# Substitutions in a nanobody against a Nocardia HIT family protein

The target is a HIT family protein from Nocardia: MVLADELVVVTHRPAQGDWVRPGYLFVEPRRHAATLDRLDDTETIAFARTVRSSISALRQVLEPAHVFTFVAGLSIAGVHLHQHVLTRPVGTARDVAWHNADSPDAPQIHASELDGLCTELAAAMSD

The starting nanobody, numbered sequentially along its chain, is: QVQLVEYGGGSVQAGGYLRLSCVASGSVPSIGTMGWYRQAPGKERELVASITRSGIALYADSVKGRFTISRDNAKNTVYLQMNSLKPEDTAVYYCAAADRRYNVFAYWGQGTQVTVSS

In silico complex, binder last:
């Protein structure tokens, strides 16, 4: 968990082993909604501001070459809206697809560093 | 106007260890992420490991669990501890530093040879 309030939750993608690509966040509304157009105005504003703050925190903490945002998985039954916010580290080869977080060609951190990273990101979002 | 100088290269038997260091000088405040690349004969230069100013270390798949990158900001120095060395780790190792404004590796050292014999 990176951050949660009454309207929005931010989590880091979990490690699938001992290693994880750092700076892959999910921003989700707390209320179950499948798509962005199902949010009310208050929820939409909180969601958008949280995405902006997540991008800023990622830039501060991870010094990425790029930060990408997208929504996916909409063909999955029962999907809950989650915004992907994904970093490309400095030095990532140009031919590594930006959306391919599990590529062995992408640099990774040890999973034991993940809680510390989430703490740093949460602090950067409160600034 | 950043200069990078590598130290610590050499020859070692498989299973051995080496520690590389790289000292930065010049316009040091403009340096962001630092890292190590390597290039074996006939191969493309590849990223080995990188570390942010705050100490977040990232590793290529081929060195995970064997290499450790670290950084001393007070000394403007980055280190690569290479353990459990294999013949395929044989390469010229280059220190690299990113310009903070662009987050692109813009500064490069001359390289230091690492040779691992079986």
């Amino acid at each position: 968990m990176v951050l949660a309030d009454e309207l929005v939750v931010v989590t880091h993608r979990p490690a699938q082993g001992d290693w994880v690509r750092p700076g892959y966040l999910f921003v989700e509304p707390r209320r179950h909604a499948a798509t962005l157009d199902r949010l009310d105005d208050t929820e939409t504003i909180a969601f958008a501001r949280t995405v902006r703050s997540s991008i800023s925190a990622l830039r501060q903490v991870l010094e990425p070459a790029h930060v990408f945002t997208f929504v996916a998985g909409l063909s999955i039954a029962g999907v809950h809206l989650h915004q992907h916010v994904l970093t490309r580290p400095v030095g990532t080869a140009r031919d590594v697809a930006w959306h391919n977080a599990d590529s062995p060609d992408a640099p990774q951190i040890h999973a034991s560093e993940l809680d510390g990273l989430c703490t740093e990101l949460a602090a950067a979002m409160s600034d | 106007q950043v200069q990078l100088v590598e130290y610590g290269g050499g020859s070692v038997q498989a299973g051995g260890y080496l520690r590389l260091s790289c000292v930065a000088s010049g316009s040091v405040p403009s340096i962001g992420t630092m890292g190590w690349y390597r290039q074996a004969p006939g191969k493309e230069r590849e990223l080995v490991a990188s570390i942010t100013r705050s100490g977040i270390a990232l590793y290529a798949d081929s060195v995970k669990g064997r290499f450790t990158i670290s950084r001393d900001n007070a000394k403007n120095t980055v280190y690569l501890q290479m353990n459990s060395l294999k013949p395929e780790d044989t390469a010229v190792y280059y220190c690299a530093a990113a310009d903070r404004r662009y987050n692109v590796f813009a500064y490069w050292g001359q390289g230091t040879q690492v040779t691992v014999s079986s």

All structures and binding effects here are computed, not measured.

## 1. N103Y

Problem: Does N103Y in the binder's CDR3 improve predicted binding, or is it a liability?

Solution: It's a liability, so the starting design remains the reference. N103 hydrogen-bonds to the backbone of target P64 and rests against P64 and V90. The mutant cannot be placed confidently, perhaps because the ring is too bulky.

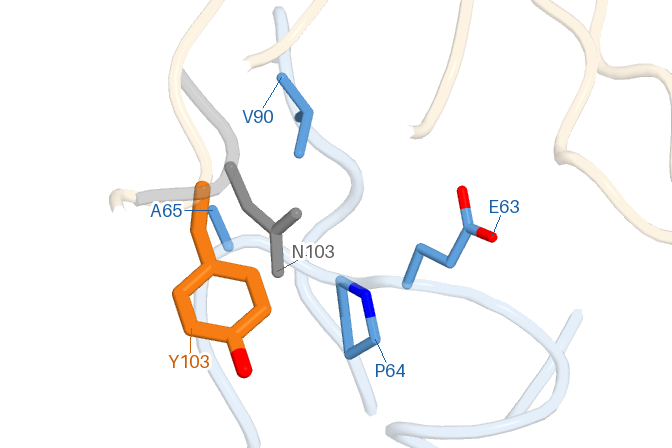
N103Y near target E63, P64, A65 and V90, with the old side chain gray, the new orange and target residues blue. Dashes in these pictures mark polar contacts in a single prediction; the text follows the consensus of the predictions, so the two can differ.

## 2. T33H and F105T

Problem: How does the mutant with T33H in CDR1 and F105T in CDR3 compare with the reference in predicted affinity?

Solution: It falls far short. T33 hydrogen-bonds to target E63 through both backbone and side chain, while F105 lies against target V90 and G91. No reliable pose emerges, and losing either the polar or the nonpolar contact could be responsible.

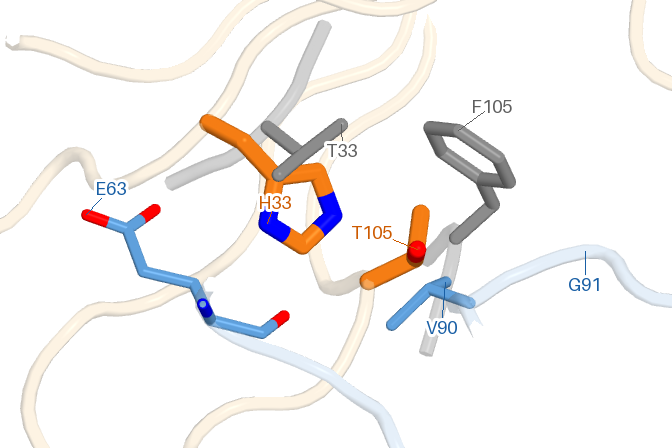
T33H and F105T with target E63, V90 and G91.

## 3. S54D and A57V

Problem: Would S54D and A57V in CDR2 make the binder better?

Solution: Probably not; predicted binding is far worse. S54 grazes target V61 and E120, and A57 grazes target Q108 and I109. The mutant's placement is uncertain: aspartate may repel E120, or valine may crowd the loop.

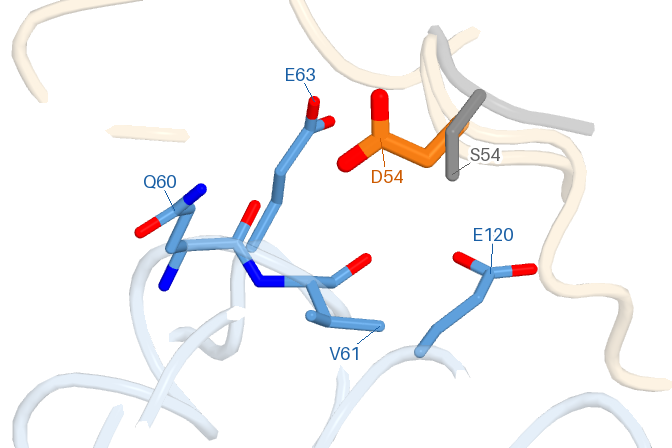
S54D laid onto the reference pose, near target Q60, V61, E63 and E120.

## 4. L58M and N103R

Problem: Do L58M in CDR2 and N103R in CDR3 improve complementarity with the target?

Solution: Yes, predicted binding improves, and both enter the reference. M58 keeps leucine's contacts with target P22 and P107 but loses P89, Q108 and I109. R103 gives up the hydrogen bond to target P64 and sits near the like charge of target R59. These contacts don't explain the gain, and neither substitution can be credited alone.

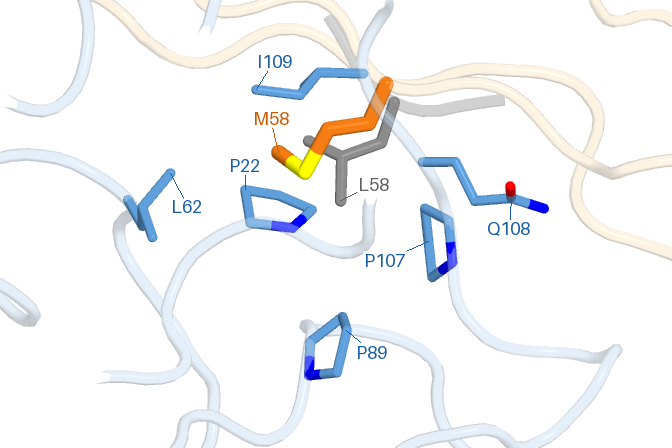
L58M among target P22, L62, P89, P107, Q108 and I109.

## 5. T52R and Y59F

Problem: Where does the CDR2 mutant with T52R and Y59F land relative to the reference?

Solution: Far below it in predicted binding. T52 nestles against target L62 and E63, while Y59 touches target W19 and pairs backbones with Q108. The mutant has no dependable pose. Phenylalanine keeps the ring and backbone, so the long arginine is the likelier cause, though it is not tested alone.

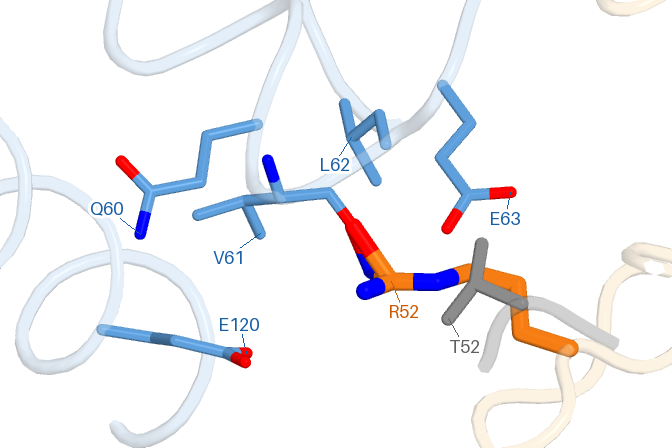
T52R beside target V61, L62, E63 and E120.

## 6. R103W

Problem: Does R103W in CDR3 improve predicted binding, or is it a liability?

Solution: It's a liability. Tryptophan removes the like-charge pairing with target R59 and leans on R59 and A65. That looks favorable, so the contacts leave the loss unexplained, although it echoes the result with tyrosine.

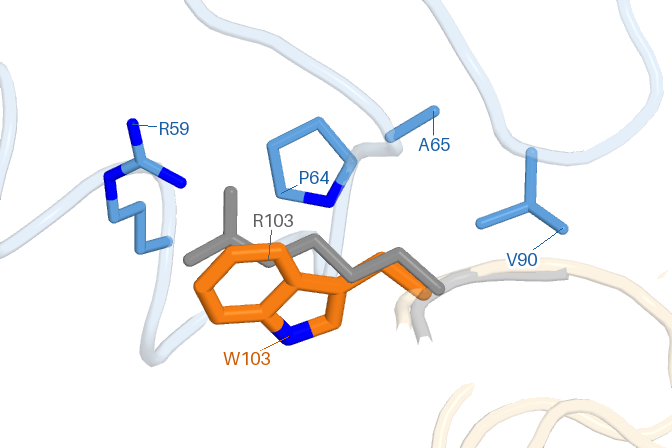
R103W with target R59, P64, A65 and V90.

## 7. G32H and M58S

Problem: How does predicted affinity compare with the reference when G32H in CDR1 accompanies M58S in CDR2?

Solution: It falls far short. G32 only brushes target E63, whereas M58 sits against target P22 and P107. The mutant cannot be positioned reliably. Serine may be too short and polar for those prolines, or histidine too large for its site.

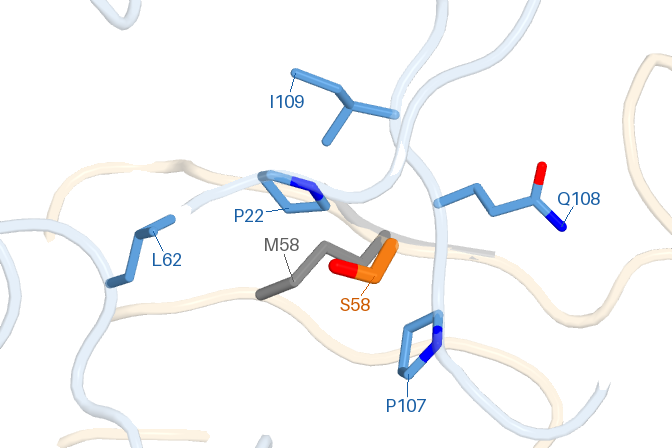
M58S laid onto the reference pose, near target P22, L62 and P107.

## 8. F105S

Problem: Would F105S in CDR3 make the binder better?

Solution: Probably not; predicted binding is far worse. Serine removes the ring that covers target V90 and G91, and no convincing pose remains. This single substitution suggests that the patch needs a large nonpolar partner, which also fits the mutant containing F105T.

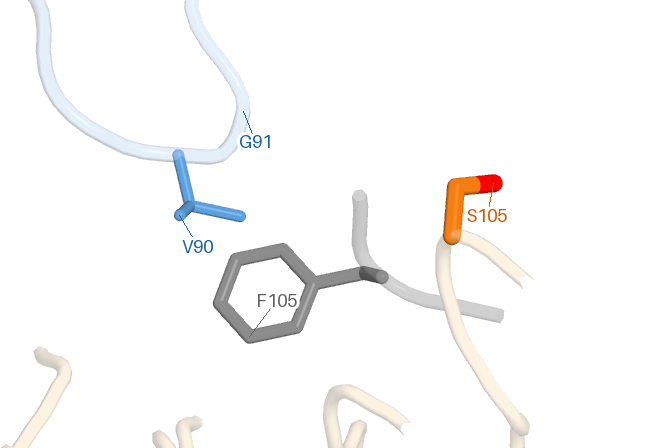
F105S laid onto the reference pose, beside target V90 and G91.

## 9. V28I and R103G

Problem: Do V28I in CDR1 and R103G in CDR3 improve complementarity?

Solution: No, predicted binding is about the same, and neither is kept. Binder position 28 has no lasting target contact with either side chain. G103 sheds the charge near target R59 and just skims A65 and V90, hinting that arginine is dispensable.

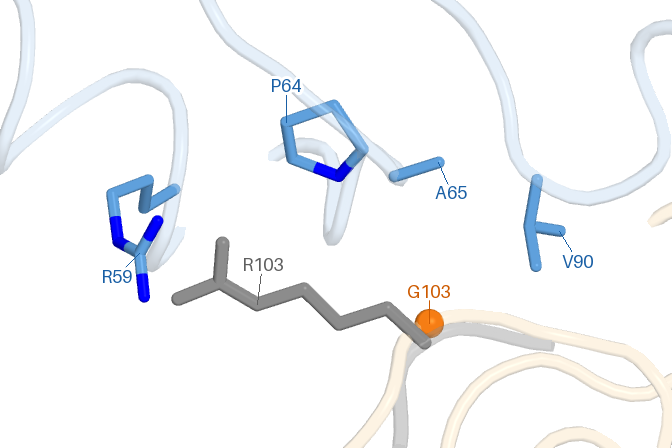
R103G with target R59, P64, A65 and V90.

## 10. A57G

Problem: Where does the CDR2 mutant A57G land relative to the reference?

Solution: Above it in predicted binding, so it becomes the reference. Alanine and glycine both merely brush target Q108 and I109, so contacts offer no explanation. Glycine's backbone freedom may let the loop settle more comfortably.

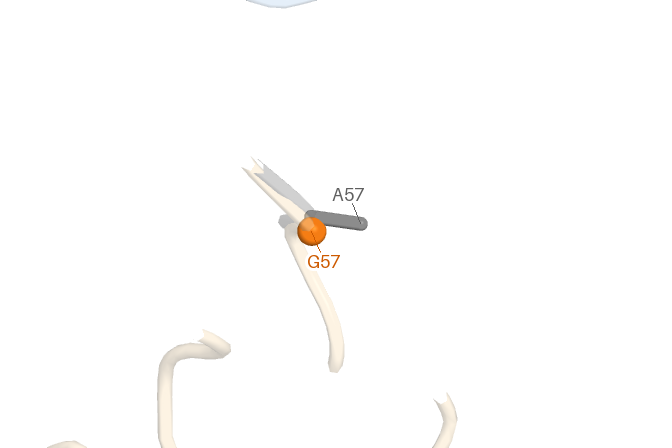
A57G, with no target residue close enough to draw.

## 11. R103Q and V104M

Problem: Do R103Q and V104M in CDR3 improve predicted binding, or are they a liability?

Solution: Neither; the pair is roughly neutral and is not kept. In the reference, R103 lies near target R59, touches A65 and hydrogen-bonds to its backbone. Q103 instead rests against target E63, apparently an even trade. Binder position 104 grazes target V90 either way.

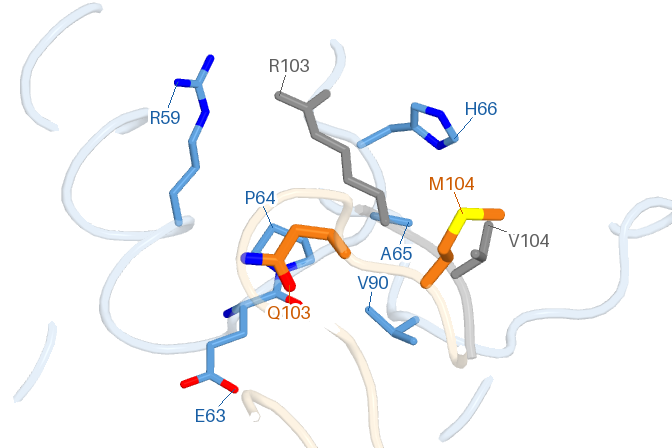
R103Q and V104M near target R59, E63, A65 and V90.

## 12. G32S and T52P

Problem: How does the mutant with G32S in CDR1 and T52P in CDR2 compare in predicted affinity?

Solution: It outperforms the reference, and both substitutions carry forward. S32 still only brushes target E63, and P52 keeps threonine's contacts with target L62 and E63. Nearby, binder S54 now presses against target V61 and hydrogen-bonds to its backbone. Proline may shape the loop favorably, but its effect is not separated from that of G32S.

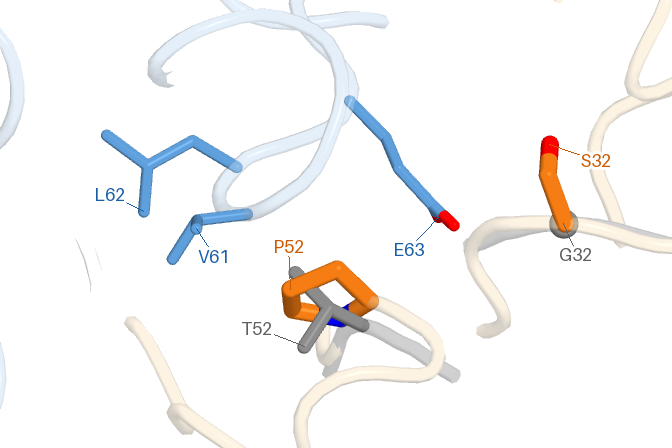
T52P and G32S with target V61, L62 and E63.

## 13. P52Y

Problem: Would P52Y in CDR2 make the binder better?

Solution: Probably not; predicted binding is worse. Tyrosine keeps target L62 but trades E63 for P22. Binder L47 gains contact with target P107, and binder I56 with target I109 and E113. However, binder T33 and R53 lose hydrogen bonds to target E63, which seem to matter more than the added packing.

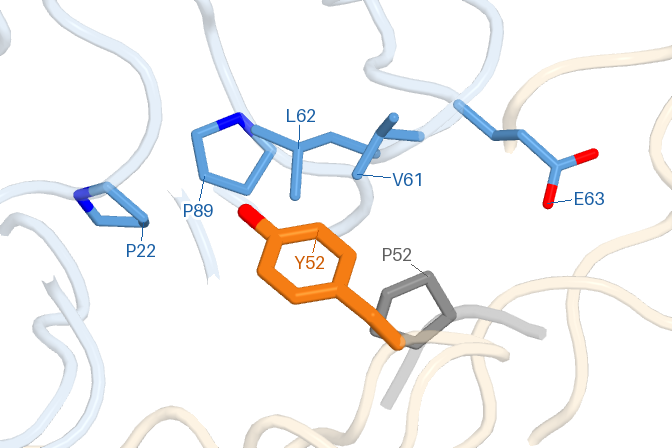
P52Y among target P22, V61, L62, E63 and P89.

## 14. V104E

Problem: Does V104E in CDR3 improve complementarity?

Solution: No, predicted binding is essentially unchanged, and the reference stays. Valine scarcely reaches target V90, whereas glutamate forms a salt bridge with target R94. The cost of drawing both charges away from water may cancel their attraction.

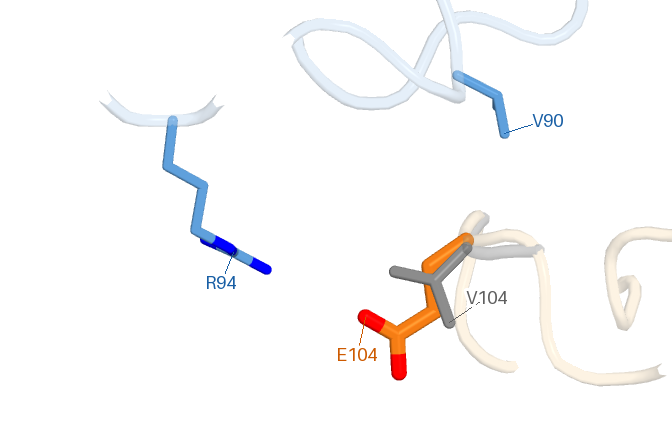
V104E with target V90 and R94.

## 15. I56E

Problem: Where does the CDR2 mutant I56E land relative to the reference?

Solution: Far below it in predicted binding. I56 sits loosely by target V61, L62, I109, L117 and E120. The mutant has no trustworthy pose, plausibly because a carboxylate suits neither the nonpolar neighbors nor the acidic E120.

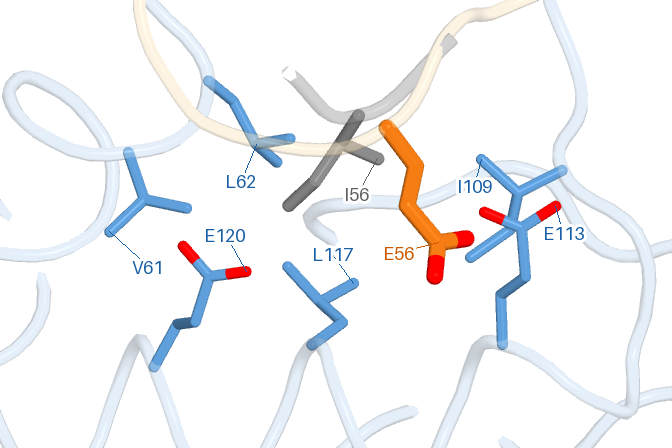
I56E laid onto the reference pose, near target V61, L62, I109, E113, L117 and E120.

## 16. R103G

Problem: Does R103G alone in CDR3 improve predicted binding, or is it a liability?

Solution: Neither; it's about neutral, and arginine stays. R103 now rests against target A65, while glycine only skims A65 and V90. The arginine side chain therefore appears to add little.

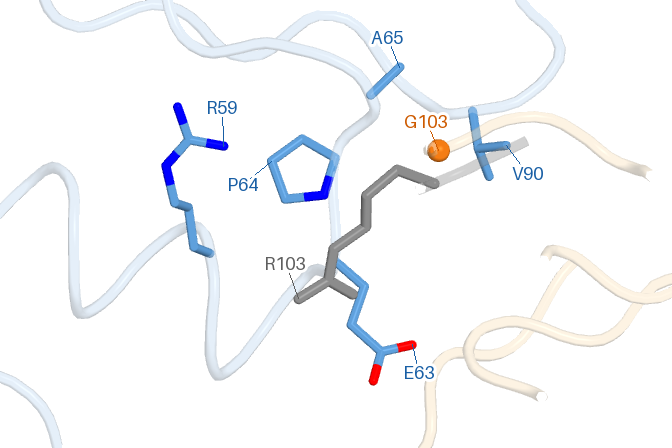
R103G near target R59, E63, P64, A65 and V90.

## What the predictions favor

The best design carries G32S, T52P, A57G, L58M and N103R, and is predicted to bind far better than the start: QVQLVEYGGGSVQAGGYLRLSCVASGSVPSISTMGWYRQAPGKERELVASIPRSGIGMYADSVKGRFTISRDNAKNTVYLQMNSLKPEDTAVYYCAAADRRYRVFAYWGQGTQVTVSS

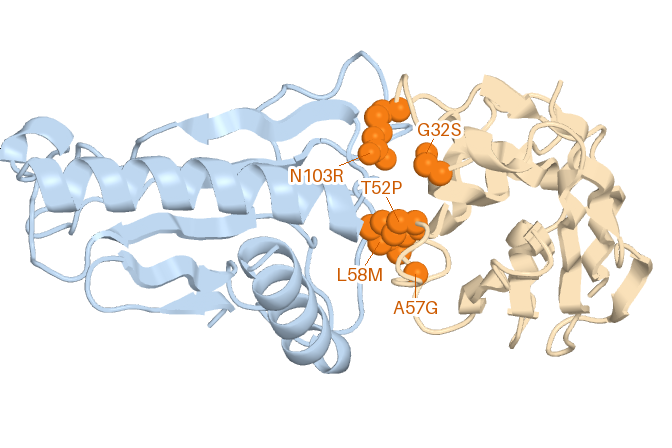
The final complex, with the target pale blue, the binder pale orange and the changed side chains as orange spheres.

The predictions favor polar partners around target E63: binder T33 hydrogen-bonds to it, and binder R53 adds a backbone hydrogen bond and a salt bridge. Binder S54 bonds to the backbone of target V61. Target Q108 is held by the binder's Y59 backbone and framework D61 and K64, with the lysine also lying against target W19.

Nonpolar contacts complete the modelled interface: the ring of binder F105 on target V90 and G91, binder M58 on target P22 and P107, and compact binder P52 beside target L62. Glycine is favored over alanine at binder position 57, while 103 and 104 tolerate several side chains.

In the binder, the predictions disfavor large residues at 52, aromatics at 103, small polar residues at 105 and negative charge at 56. Aspartate at 54 and serine at 58 are also suspect, though each appears only in a double mutant.